Biochemist: The target is a transposase putative helix-turn-helix domain-containing protein from Bacillales: MKRAYLIEIKPTTEQISKIRQTIGVCRYIYNLYISKNKEVYESEGKFLSGYDFSKWLNNIHTKECDQWIKEVSSKAVKQAIMNGDKAFKRFFKGLSKFPRYKKRRSNM

The starting nanobody, numbered sequentially along its chain, is: QLQLVESGGGLVQAGGSLRLSCTASGSTDYMGWFRQGPGKEREFVAVITVSDGSTYYVDSVKGRFTISRDNAKNTLYLQMNSLKSEDTAVYYCAADGTRDDEELYWGKGTRVTVSS

Folding the sequences together gives this model.
Amino acid sequence: MKRAYLIEIKPTTEQISKIRQTIGVCRYIYNLYISKNKEVYESEGKFLSGYDFSKWLNNIHTKECDQWIKEVSSKAVKQAIMNGDKAFKRFFKGLSKFPRYKKRRSNM
Amino acid sequence: QLQLVESGGGLVQAGGSLRLSCTASGSTDYMGWFRQGPGKEREFVAVITVSDGSTYYVDSVKGRFTISRDNAKNTLYLQMNSLKSEDTAVYYCAADGTRDDEELYWGKGTRVTVSS
Repeated sequence: MKRAYLIEIKPTTEQISKIRQTIGVCRYIYNLYISKNKEVYESEGKFLSGYDFSKWLNNIHTKECDQWIKEVSSKAVKQAIMNGDKAFKRFFKGLSKFPRYKKRRSNM
Repeated sequence: QLQLVESGGGLVQAGGSLRLSCTASGSTDYMGWFRQGPGKEREFVAVITVSDGSTYYVDSVKGRFTISRDNAKNTLYLQMNSLKSEDTAVYYCAADGTRDDEELYWGKGTRVTVSS
């Protein structure tokens, strides 16, 4: 995804806040997917598909934790999950590196 | 450039064992094994992360294969036990490049043939 607010001329304070919120949530979801996959693989020997992770996220995790995720577009969350799923699939095919956690942007 | 050199392949009877080795010429974030059987696409076998030693295996080799690494020798191993004819393949060592824009580095492969 492009960081559109970096190319926009004179974005409003609200536009900047929404972009930062969405980017942060998407990074968090992507990293949570990697972490959850490591956890499940260690305990059960299985990788979670993006579909299985989405079911866990929506039906279990967000009922007790990280409820603020519901404040972000569901399409953005789904795209972050799909990006994580693609990263694992590419690695298993030998097309890319093992998925790495995404770093927080530090341009302050 | 990172160079990977495999060894240890050969002919073995079903039920037997082999140990593959792979020496890397430089630092890696993780190392792993892939294999390509006759008429098949290359597939993931096992990976180990250098930083904490975490390992992952494809389901078909769990309990039979063990990936490990000797940090002092910068050498990756794959201990293959209880070998089956379906394990017949060219086994490739793979390692992470240190730059974000690089793909995996690959060795030239070592052939493993499991006879019935």

Structural biologist: All the structures and binding effects here come from computation, not measurement.

Biochemist: If D96->F were made in the binder, would you call the result stronger or weaker?

Structural biologist: Weaker, by prediction. Neither version has a reliable pose, so contacts cannot say why. The starting design remains our baseline.

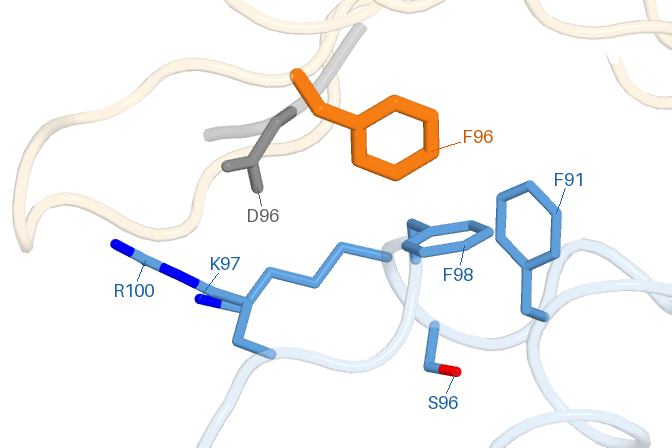
D96->F near target F91, K97, F98 and R100, with the old side chain gray, the new one orange and target residues blue. In every panel, a dashed line is a polar contact in that particular model; the text follows the consensus of the predictions, so the two can differ.

Biochemist: Following D96->I, how does the binder compare with the baseline?

Structural biologist: It is predicted to bind worse. Isoleucine replaces a charge with a branched hydrocarbon, but the placement is again too uncertain to interpret.

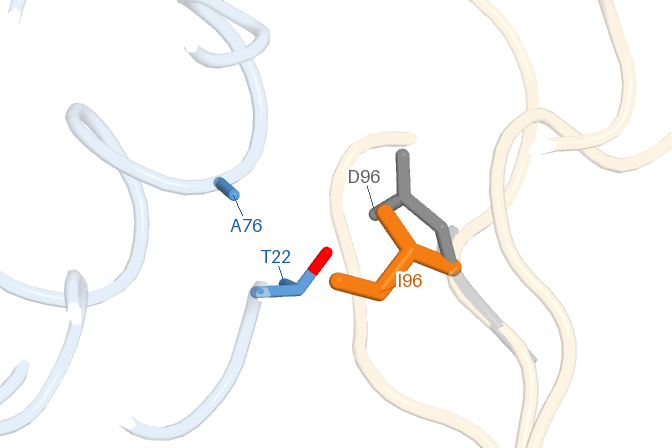
D96->I near target T22 and A76, with the old binder laid onto the new pose.

Biochemist: Does the Y56->M variant bind less or more avidly?

Structural biologist: More avidly, in the model. A credible pose emerges, with binder M56 against Y41 on a target helix. Flexible methionine may fit against that ring more easily than rigid tyrosine. This becomes the baseline.

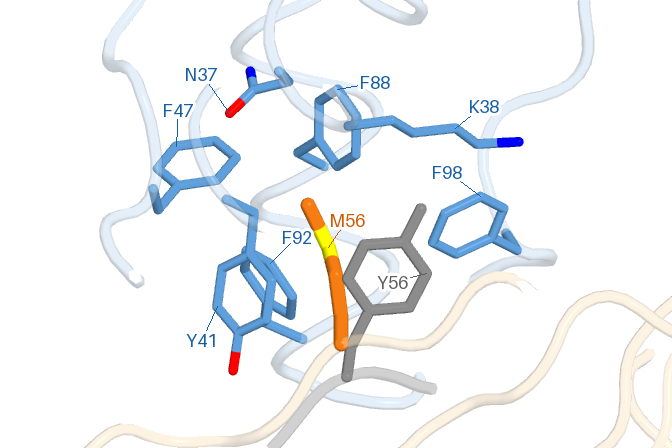
Y56->M among target K38, Y41, F47 and F92.

Biochemist: Is T49->Y tolerated without loss of affinity?

Structural biologist: No, predicted affinity falls. Binder T49 has no consistent target contact, and with tyrosine the whole pose becomes uncertain. Perhaps there is too little room for a ring.

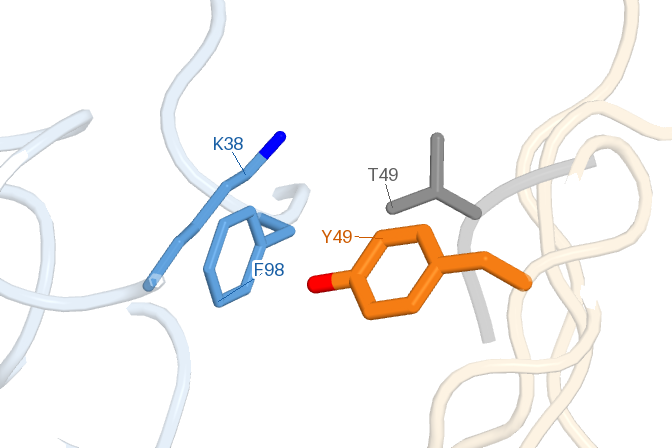
T49->Y near target K38 and F98.

Biochemist: What would you expect from L104->P?

Structural biologist: Expect roughly unchanged binding. Proline keeps leucine's contacts with target S96 and K97 but loses G94. Binder D101 gives up its salt bridge and backbone hydrogen bond to target K97, while binder E102 gains a backbone bond there and binder D100 pairs with target R100. These exchanges may cancel out, and the baseline keeps leucine.

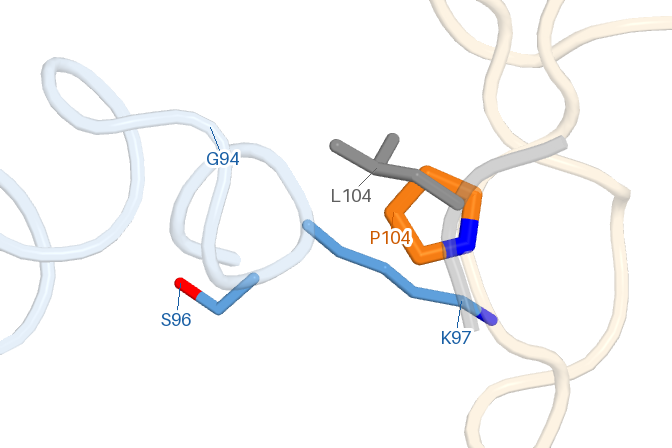
L104->P beside target G94, S96 and K97.

Biochemist: Would D96->L make a stronger or weaker binder?

Structural biologist: Much weaker, by prediction. In the baseline, binder D96 lies against target K97 and forms salt bridges with it and R100. Leucine cannot pair with those positive charges, which may be why no dependable pose remains.

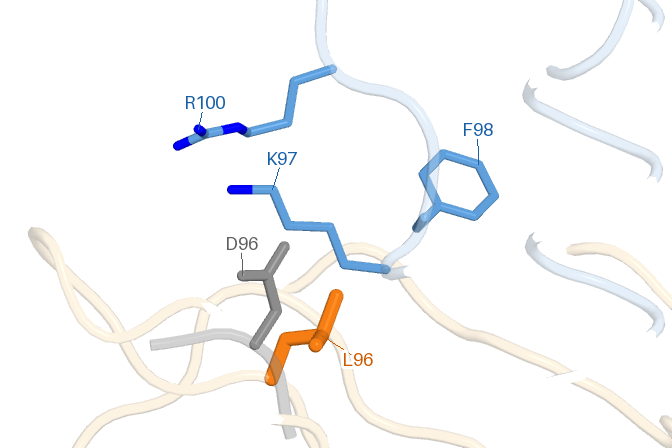
D96->L near target K97, F98 and R100.

Biochemist: How does D96->I compare now that the binder carries M56?

Structural biologist: Its computed binding is far worse than the baseline's, with no clear pose. Like leucine, isoleucine is probably a poor substitute for aspartate beside two charged target side chains.

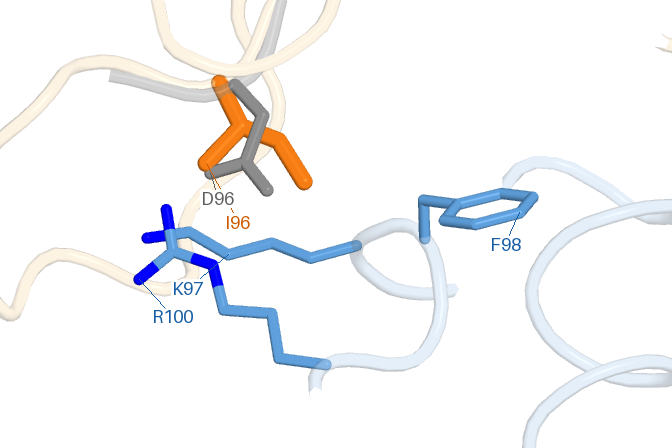
D96->I near target K97, F98 and R100, with the variant laid onto the earlier design's pose.

Biochemist: Does the M56->E variant bind less or more avidly?

Structural biologist: Far less avidly, the model suggests, and its position becomes uncertain. A carboxylate is presumably ill suited to replace methionine's nonpolar contact with target Y41.

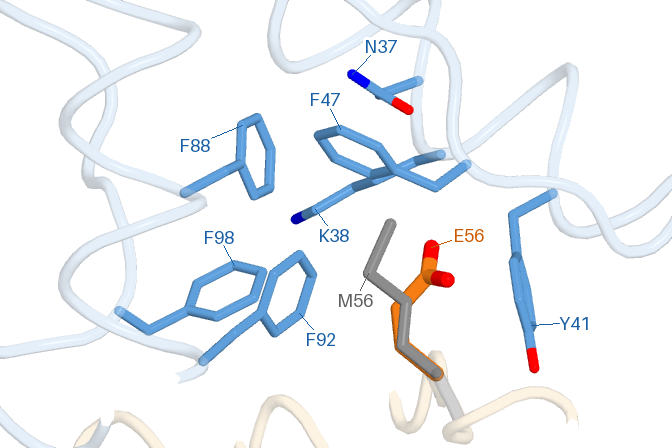
M56->E near target Y41, F47 and F92, with the variant laid onto the earlier design's pose.

Biochemist: Is D96->E tolerated without loss of affinity?

Structural biologist: No, predicted affinity drops, though less than with leucine or isoleucine on this baseline. Glutamate keeps the charge that pairs with target K97 and R100, yet gives no reliable pose. Its extra length may matter.

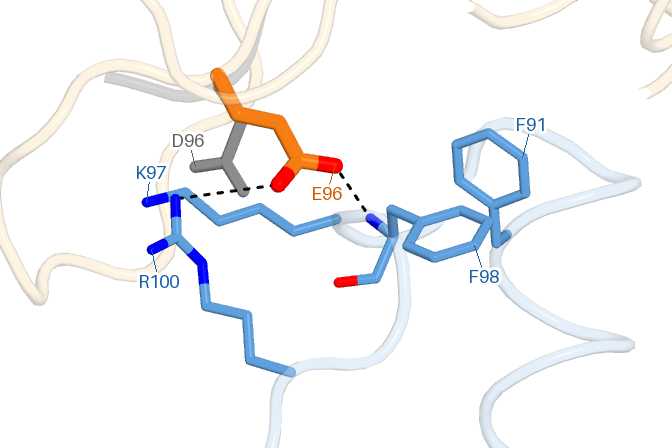
D96->E near target F91, K97, F98 and R100.

Biochemist: What would you expect if M56->T were applied?

Structural biologist: Expect much weaker binding. The binder has no convincing placement, perhaps because short, branched threonine cannot reach across target Y41 as methionine does.

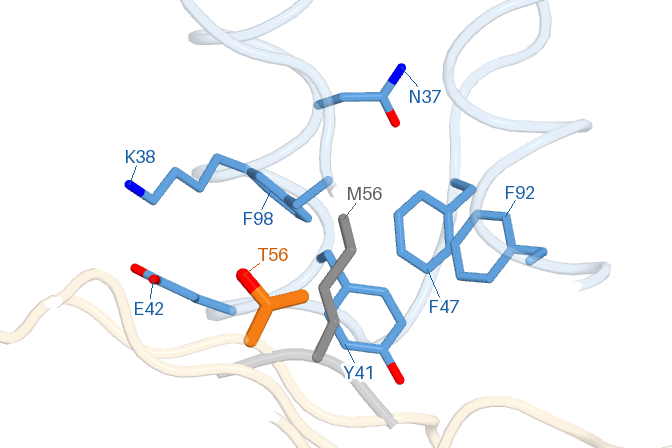
M56->T among target Y41, E42, F47 and F92.

Biochemist: If S54->F were made, would the binder be stronger or weaker?

Structural biologist: Much stronger, by prediction. Serine only grazes target K38, whereas phenylalanine rests against target K38, Y41, E42 and F98. Binder T49 also reaches F98, although binder D101 loses its salt bridge to target K97. The ring plausibly fills a space between helix and loop, lined by aromatic rings and the hydrocarbon stems of charged side chains. This is the new baseline.

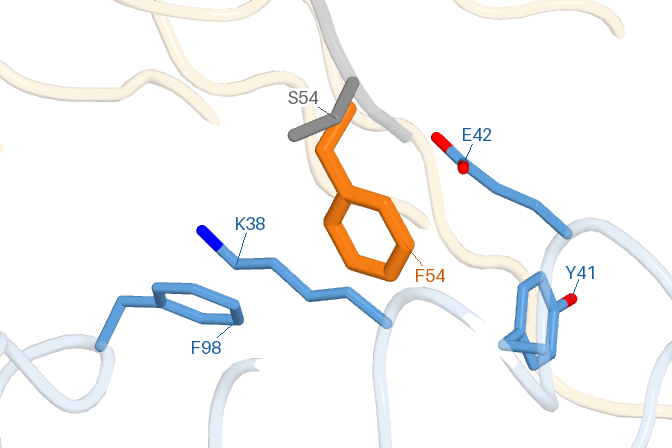
S54->F among target K38, Y41, E42 and F98.

Biochemist: Following G97->D, how does the binder compare?

Structural biologist: It is predicted to bind better. Glycine only brushes target R100, while binder D97 hydrogen-bonds to it through the backbone. Binder Y30 loses its bond to the backbone of target F98. Aspartate may steady the loop, and its charge could suit this basic neighborhood. The change joins the baseline.

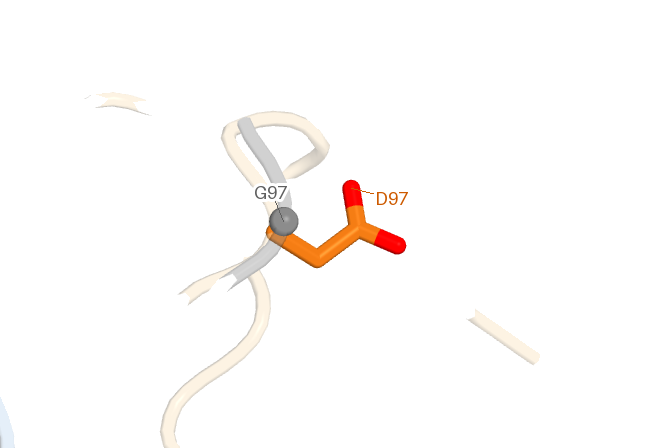
G97->D, with no target residue close enough to be drawn.

Biochemist: Does the D97->W variant bind less or more avidly?

Structural biologist: Less avidly, as modelled. Tryptophan loses the bond to target R100 and finds no lasting contact, while binder L104 leaves target S96. This position probably influences loop shape more than packing.

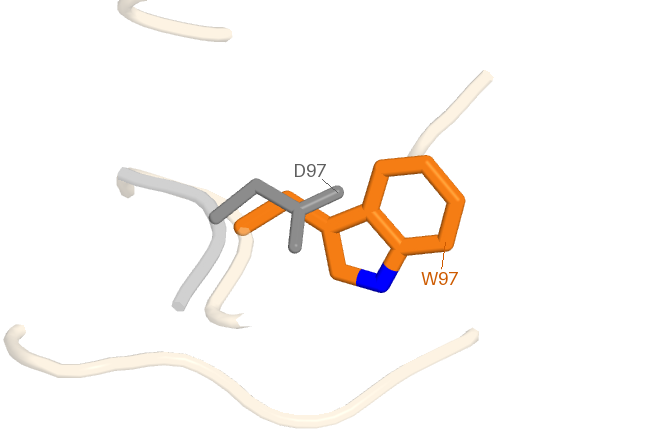
D97->W, with no target residue near enough to show.

Biochemist: Is T49->N tolerated without loss of affinity?

Structural biologist: Yes, with predicted affinity about unchanged. Asparagine loses threonine's contact with target F98, and binder Y30 leaves target F91 and K97. In possible compensation, binder D97 and R99 gain backbone hydrogen bonds to target K97, and D97 adds a salt bridge to it. The baseline keeps threonine.

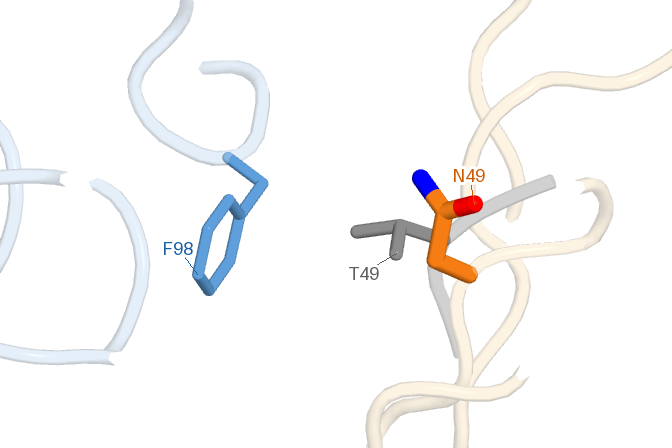
T49->N beside target F98.

Biochemist: What would you expect from F54->R?

Structural biologist: Expect far weaker binding, with no trustworthy pose. Arginine could in principle pair with target E42, but it probably cannot replace the ring's packing, and it brings positive charge near target K38.

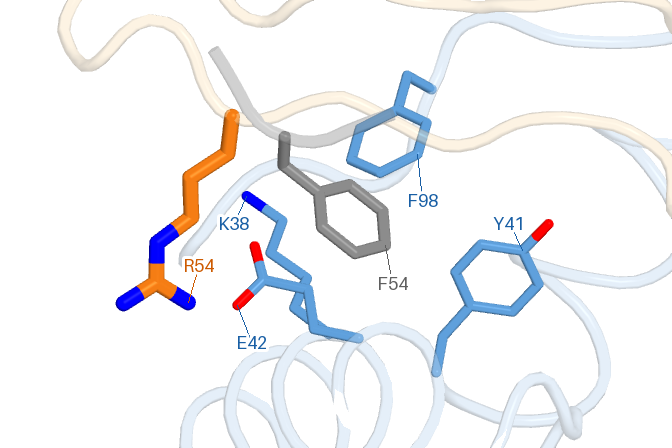
F54->R among target K38, Y41, E42 and F98.

Biochemist: Would you call F54->Y a stronger or weaker binder?

Structural biologist: Much weaker, in the prediction, although tyrosine still touches target K38, Y41, E42 and F98. Binder D97 loses its bond to target R100, and binder L104 its contact with S96. Meanwhile, binder Y30 regains its bond to the target F98 backbone, and binder D101 its salt bridge to K97. The hydroxyl may be costly to bury, but these contacts do not explain so large a drop.

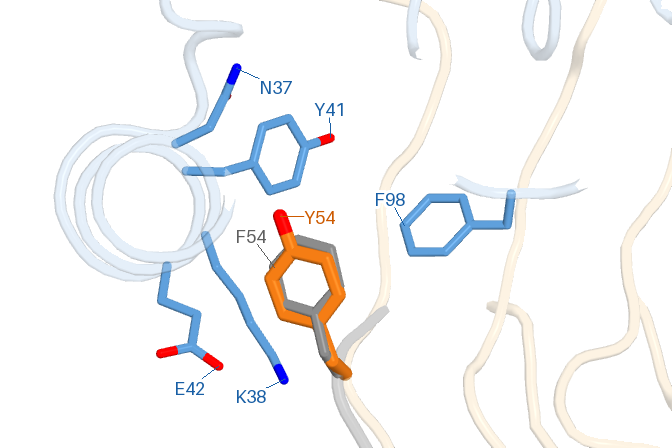
F54->Y among target N37, K38, Y41, E42 and F98.

Biochemist: Following D96->S, how does the binder compare with the baseline?

Structural biologist: It is predicted to bind comparably. Serine still lies against target K97 but loses the salt bridge to R100. So the charge looks dispensable here, and being small and polar may matter more. The bulkier replacements were made on earlier baselines, however, so the comparison is imperfect. Aspartate stays.

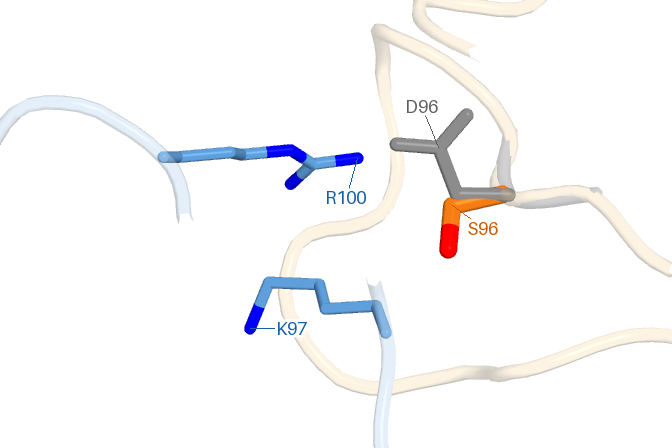
D96->S beside target K97 and R100.

Biochemist: Does the M56->Y variant bind less or more avidly?

Structural biologist: Far less avidly, by prediction. Tyrosine keeps methionine's current partners, target Y41 and F92, and adds F47. Binder Y30 regains its bond to the target F98 backbone, but binder D97 loses its bond to R100. The ring may shift the binder unfavorably, so extra contact need not mean better fit.

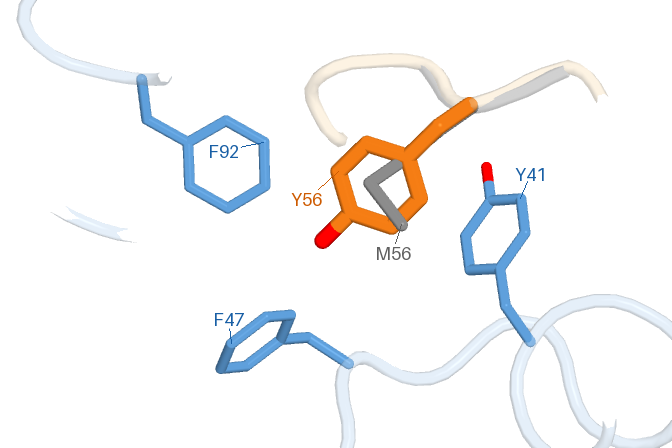
M56->Y among target Y41, F47 and F92.

Biochemist: Which design comes out best overall?

Structural biologist: The one carrying S54->F/Y56->M/G97->D: QLQLVESGGGLVQAGGSLRLSCTASGSTDYMGWFRQGPGKEREFVAVITVSDGFTMYVDSVKGRFTISRDNAKNTLYLQMNSLKSEDTAVYYCAADDTRDDEELYWGKGTRVTVSS

It is predicted to bind far better than the start, with moderate confidence in its interface.

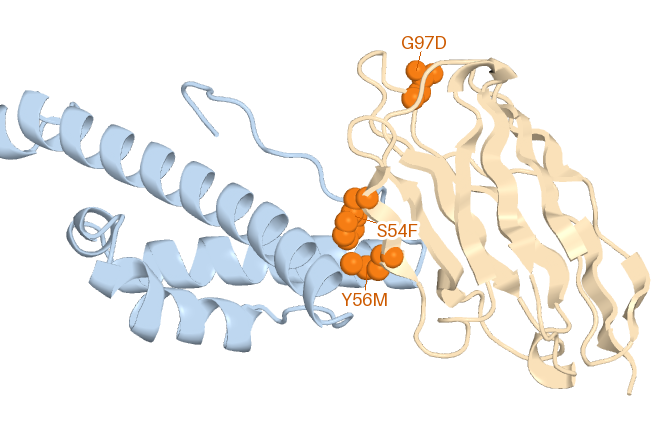
The whole final complex, with the target pale blue, the binder pale orange and side chains that differ from the start as orange spheres.

Biochemist: What does this target want from a binder?

Structural biologist: The predictions favor a well-fitted nonpolar center. Binder F54 sits among target K38, Y41, E42 and F98, and binder M56 against target Y41 and F92. Binder Y30, F34, F44 and V47 cover target F91, though no variant tests them.

Around that center, they favor compact polar residues facing the target's positive charges. Binder D52 pairs with target K38, while binder D29, D96 and D97 engage target R100. Binder position 96 accepts aspartate or serine, 49 threonine or asparagine, and 104 leucine or proline.

They disfavor hydrophobic residues or glutamate at binder position 96, tryptophan at 97, tyrosine at 49, arginine at 54, and glutamate or threonine at 56. At both 54 and 56, even tyrosine is predicted to weaken binding sharply despite keeping the same packing partners.